# Side-chain replacements in a minibinder against Metus_1115

The target was the UPF0248 protein Metus_1115 from Candidatus Verstraetearchaeota.

Target sequence: MTTIREMLNKIKWSGEGGLGGYGIVIIHRGAPGNRRVIRGEDVKDIAPRALICSEGGEEVVIPYHRVVALIRDGRVIWDRRIKE

Starting binder sequence: QNFLLFKFKGKSGSSEEFLKEFLRKVKNASPSEANDLAAFLIVFYIEDGDEKIFREGMKEAIKKNPHFKKAFEKIERKKLKKIFEEVLKELESQ

Predicted starting complex, target first:
Amino acid sequence: MTTIREMLNKIKWSGEGGLGGYGIVIIHRGAPGNRRVIRGEDVKDIAPRALICSEGGEEVVIPYHRVVALIRDGRVIWDRRIKE
Amino acid sequence: QNFLLFKFKGKSGSSEEFLKEFLRKVKNASPSEANDLAAFLIVFYIEDGDEKIFREGMKEAIKKNPHFKKAFEKIERKKLKKIFEEVLKELESQ
């Protein structure tokens, strides 16, 4: 079973623009209407326990358990409920 | 560039609040943005299971912006594709 970290690393090292063009969907625990999509371009590092992202010039740390899906070009590439 | 940042104020995150924010972004979406918004609505449905909101979101998005019909045509999963086809039939009967 491929984790989101493994999937993101695979994409990053596949060589075609890295994470550019991907959207990383984040949801707040217990608040299903609260959604964020982090652009792949804004990911600075795929650290062991979290994504390190830039948002408005600030560093934002996103633990992997808050990532629910990965999207690209109108397709859901990975989703925690389907690929977990 | 932050087009896909869905941030809601307060602690509430009802399906209805998601739908309102989704539809607010639909009208002026480019083809690329429509693809991403369509995928985002699909993720919402997969995670929350609210089929009524999913159908309404698809229907209103297609009515407001023609790019969304093409965006939803990218759906490959059988259940989701069937829902899309049903929505299209409803729109054609209007």

All structures and binding effects described here were computed, not measured.

## Q1W

Predicted binding after Q1W improved greatly. Binder loop residue Q1 had touched only target R39. Tryptophan spread across target Y22, G23, V37, R39 and I71 and hydrogen-bonded to the G21 backbone, suggesting that this patch suited a broad ring carrying a hydrogen-bond donor. This design became the running best.

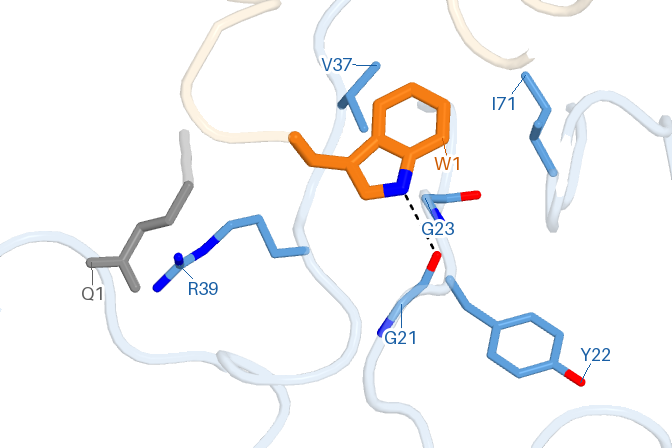
Q1W, with the old side chain gray, the new one orange, and target G21, Y22, G23, V37, R39 and I71 blue. These views use one predicted model apiece and draw its polar contacts as dashes; only those that persist from model to model count as bonds in the text.

## F6W

For F6W, the model expected binding to hold. The loop phenylalanine had grazed target R35 and R36, whereas tryptophan lay against P32 and R36 and hydrogen-bonded to the R35 backbone. Losses elsewhere, including binder F40 against target I71, may have offset this. F6 was retained.

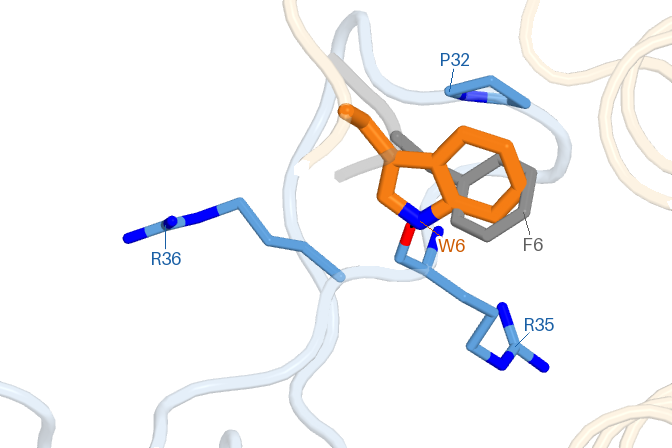
F6W with target P32, R35 and R36.

## W1H

W1H was evaluated, and the prediction was unfavorable. Histidine held none of tryptophan's contacts, plausibly because its smaller, more polar ring could not span the patch. W1 stayed.

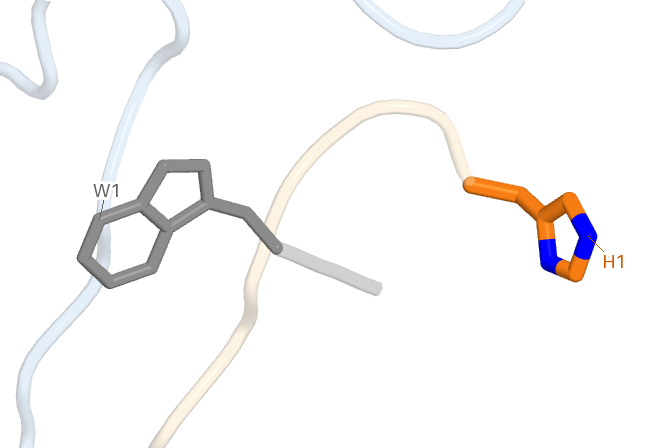
W1H, with no target residue near enough to draw.

## A38Q

Modelled binding after A38Q improved. In binder helix 2, alanine had made no lasting contact, but the longer glutamine reached the backbone of target G74. That hydrogen bond probably helped, although binder F8 also shifted its contacts. The replacement was carried forward.

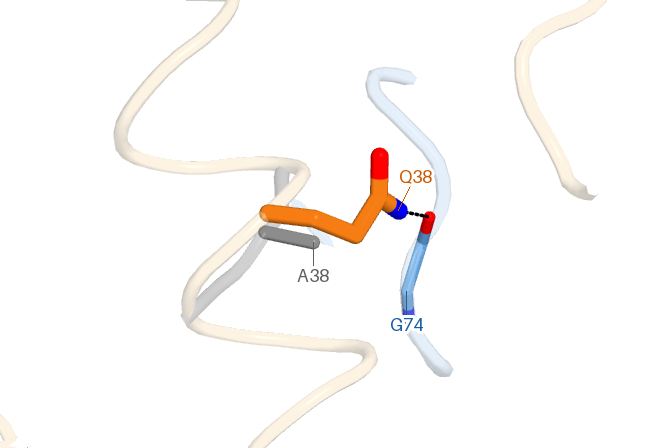
A38Q with target G74.

## L4I+S12T+I42A+I46F

With L4I+S12T+I42A+I46F, binding was expected to fall. Binder position 46 exchanged target R81 for V76, D79 and I82, while position 42 lost a faint contact with V76. Binder I4 rested on target V37, and binder T12 remained peripheral. No single cause was isolated, and the design was dropped.

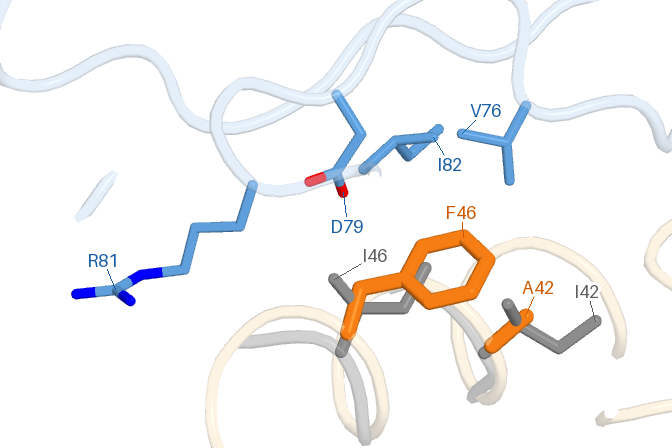
I46F+I42A with target V76, D79, R81 and I82.

## F8R+S12G+D48E

The prediction for F8R+S12G+D48E was favorable. Binder E48, longer than aspartate, formed a salt bridge with target R35 and met P32. Binder R8 gave up phenylalanine's packing along target G30 to P32, and position 12 stayed marginal. The salt bridge was a plausible but unseparated contributor. All three replacements entered the running best.

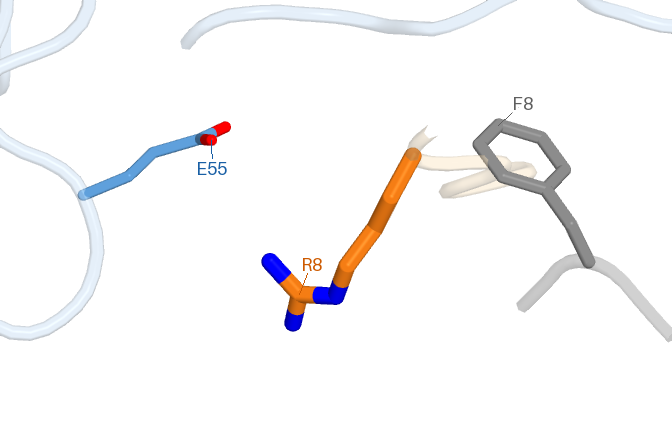
F8R with target E55.

## L4T+A39D+V43L

Computed binding after L4T+A39D+V43L dropped sharply, and the binder could not be placed reliably. Binder L4 had contacted target V37, while binder A39 and V43 had sat against target I71 and its neighbors. Burying a charge or crowding this nonpolar surface may have been responsible. None was kept.

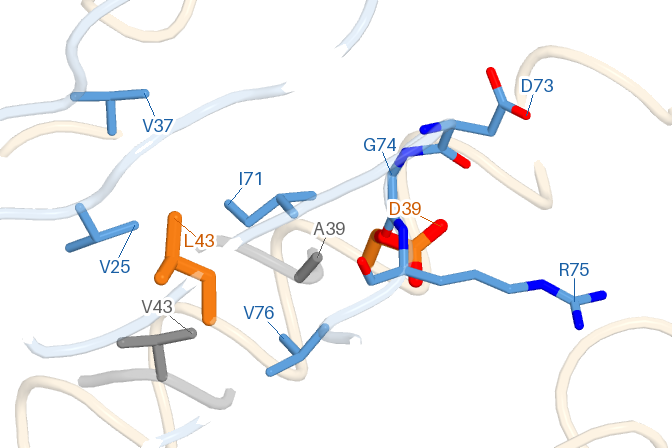
V43L+A39D with target residues including I71, G74 and V76.

## W1Q+K9E+E47Q

For W1Q+K9E+E47Q, the model expected binding to fall steeply. Binder Q1 only brushed target R39, and neutral Q47 lost glutamate's salt bridges to target R80 and R81. Position 9 made little contact either way. Both losses probably mattered, and the running best stood.

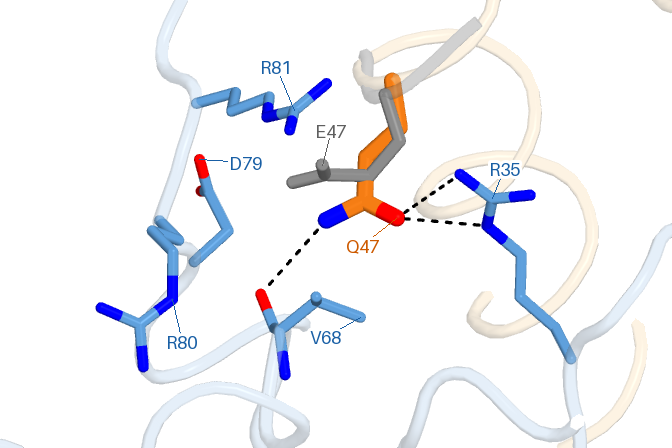
E47Q with target R35, V68, D79, R80 and R81.

## W1Q+V43A+R77D+S93N

W1Q+V43A+R77D+S93N drew a strongly unfavorable prediction, with no dependable binding geometry. It removed the tryptophan, shortened the valine facing target A69, I71 and V76, and replaced the arginine lying on target I82. Binder S93 had been outside the interface. Lost packing was a likely cause, and the design was discarded.

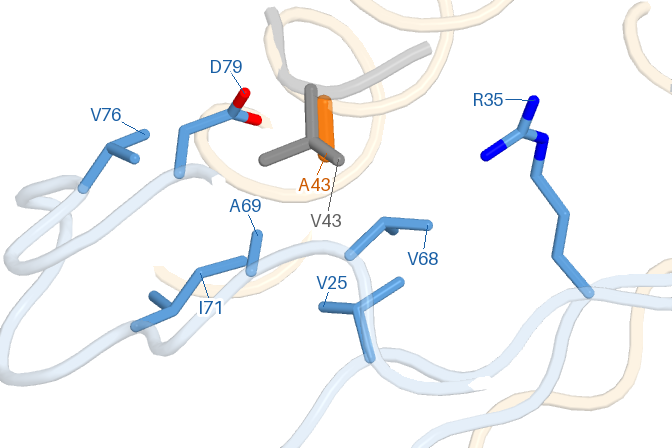
V43A overlaid on the earlier pose, with target residues including A69, I71 and V76.

## W1H in the F8R+S12G+A38Q+D48E background

Predicted binding after W1H was greatly reduced in this background. Histidine again lost the hydrogen bond to target G21 and the surrounding packing, reinforcing the case for the larger ring. W1 was retained.

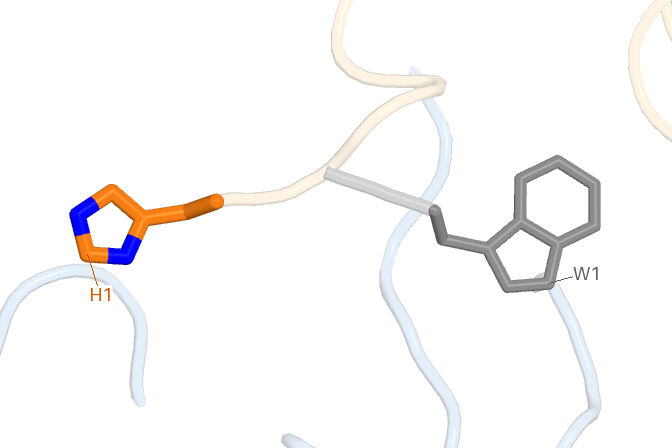
W1H, with no target residue within drawing range.

## L5P

For L5P, binding was expected to fall. Both residues only skimmed the target strand around R36, so contacts did not explain the result. Proline may have constrained the binder loop, and it was not adopted.

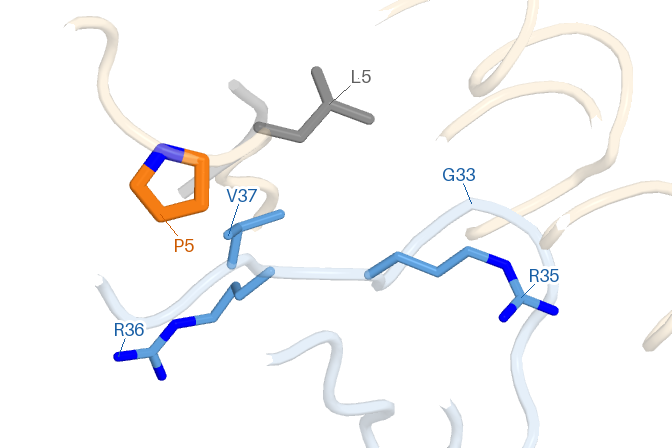
L5P with target G33, R35, R36 and V37.

## S93A

S93A was evaluated, and the computed effect was unfavorable. Neither residue, in binder helix 5, engaged the target, leaving the decline unexplained. Serine stayed.

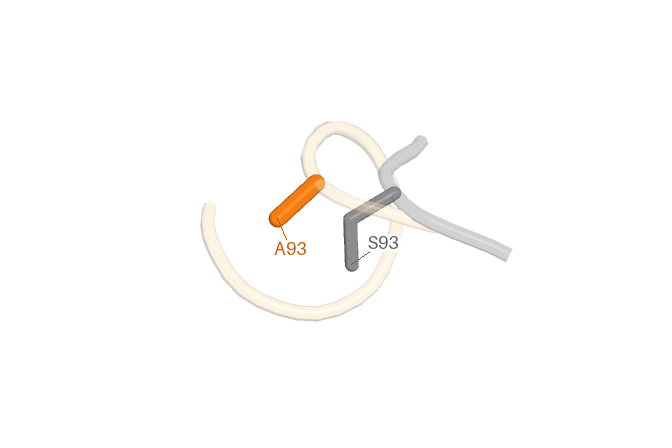
S93A, with no target residue close enough to show.

## R77L

Modelled binding after R77L was much reduced. The binder's loop arginine had lain against target I82, which leucine scarcely reached, and binder E47 lost its backbone hydrogen bond to target R81. Arginine's length or charge may have steadied this region, and it was retained.

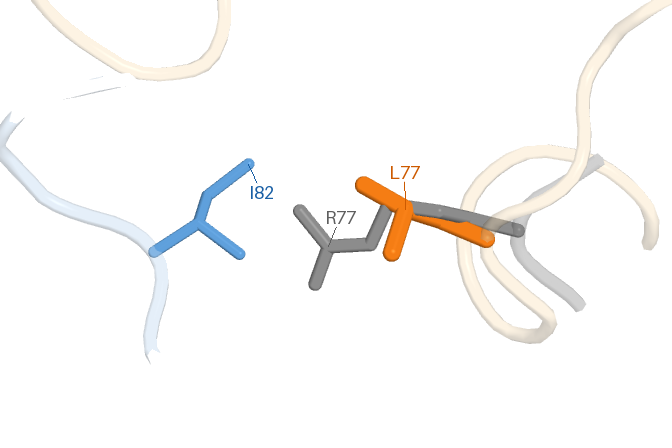
R77L with target I82.

## L4F+G12L+R77E

For L4F+G12L+R77E, the model expected a large fall in binding. Binder F4 maintained contact with target V37 and position 12 stayed peripheral, but binder E77 left target I82. Binder W1 also lost its hydrogen bond. The R77L result pointed toward position 77 without proving it responsible here. The design was set aside.

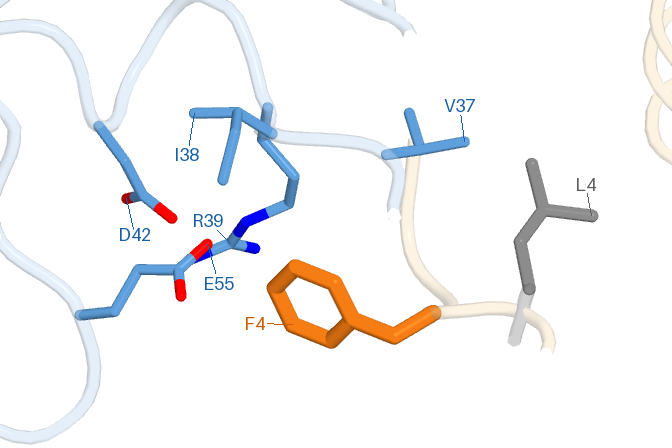
L4F with target residues including V37, I38 and R39.

## S15H+A39R+E47D+E48Q

The prediction for S15H+A39R+E47D+E48Q was strongly unfavorable, and no trustworthy complex emerged. A39R put a bulky cation where alanine had fitted against target I71 and G74, and E48Q removed the charge paired with target R35. Either could have hurt, but neither was separated from S15H or E47D. The running best was unchanged.

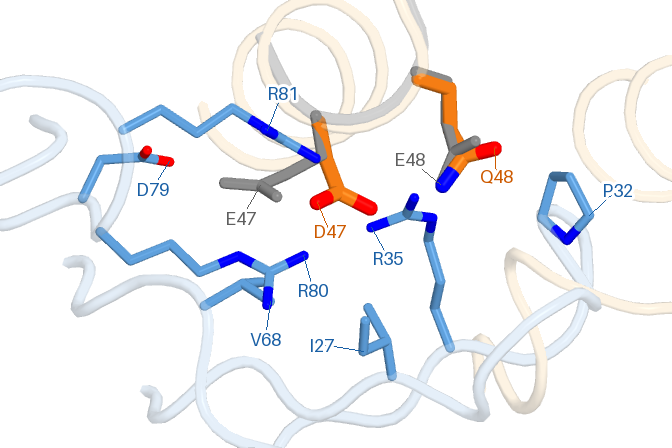
E47D+E48Q overlaid on the earlier pose, with target residues including R35, R80 and R81.

## A39S

Computed binding after A39S was greatly reduced. Serine still met target I71 and G74, but binder W1 and D36 lost their hydrogen bonds to the target backbone, and binder V43 left target I71. This snug site apparently tolerated even a hydroxyl poorly. Alanine was kept.

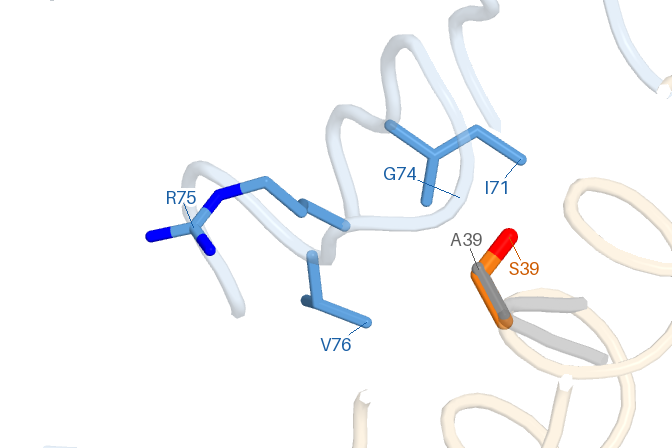
A39S with target I71, G74, R75 and V76.

## L5I+K7E+E47R+M58L

With L5I+K7E+E47R+M58L, binding was expected to fall sharply, and the binder's placement became uncertain. E47R reversed the charge that had paired with target R80 and R81, making repulsion a reasonable inference. The other positions had made little or no contact. The design was not retained.

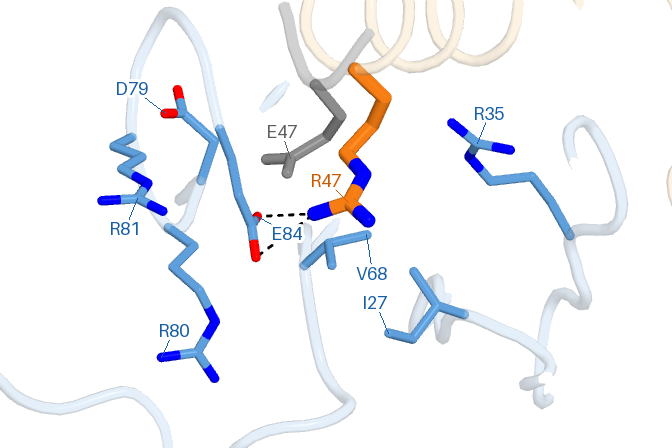
E47R with target residues including R35, R80 and R81.

## E17D+K25V+I42T+E47D

E17D+K25V+I42T+E47D was evaluated, and the prediction was favorable. Binder D47 kept the salt bridges to target R80 and R81, added one to R35, and no longer sat close to the like charge of target D79. The shorter acid may have fitted better, although it was never tested alone. The other replacements touched the target lightly or not at all, and all four were kept.

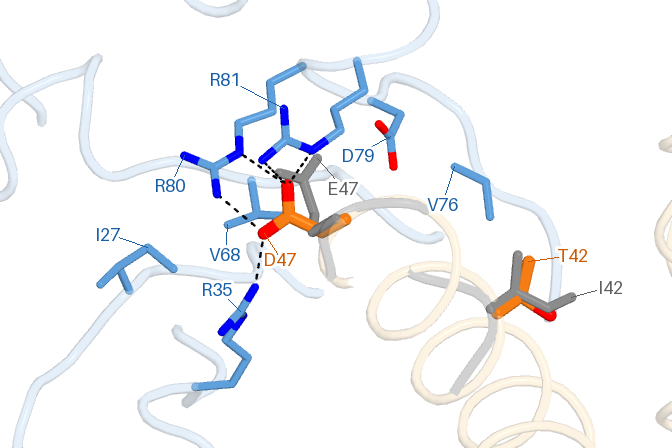
E47D+I42T with target residues including R35, V76, D79, R80 and R81.

## The combined replacements

The best design overall carried Q1W+F8R+S12G+E17D+K25V+A38Q+I42T+E47D+D48E. It had a confidently modelled interface and was predicted to bind far better than the starting binder.

Final binder sequence: WNFLLFKRKGKGGSSEDFLKEFLRVVKNASPSEANDLQAFLTVFYIDEGDEKIFREGMKEAIKKNPHFKKAFEKIERKKLKKIFEEVLKELESQ

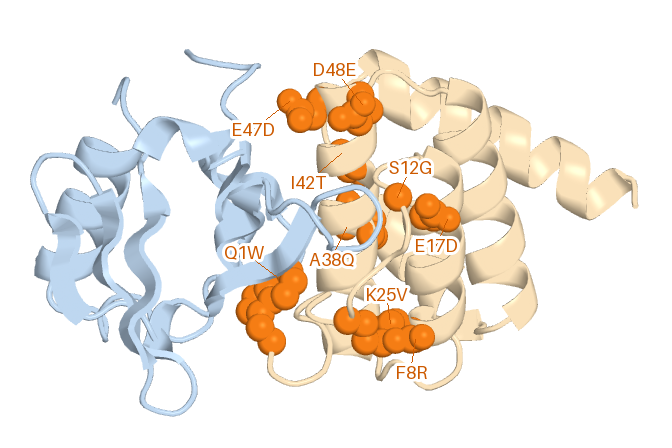
The final complex, with the target pale blue, the binder pale orange, and side chains that differ from the start as orange spheres.

The predictions favored tryptophan at binder position 1, covering target V37, R39 and I71 while hydrogen-bonding to the G21 backbone. Along binder helix 2, they favored a small nonpolar residue at 39 and a glutamine at 38 reaching target G74, with hydrophobic F40 and V43 of the binder lying on the target's strands. Acids at binder positions 47 and 48 complemented target R35, R80 and R81, and arginine was preferred at 77, beside target I82.

The predictions disfavored smaller polar residues at binder position 1, proline at 5, serine at 39, leucine at 77 and, for unexplained reasons, alanine at 93. On the weaker evidence of combined replacements, they also argued against a charge at 39, an acid at 77, and neutralizing or reversing the charge at 47.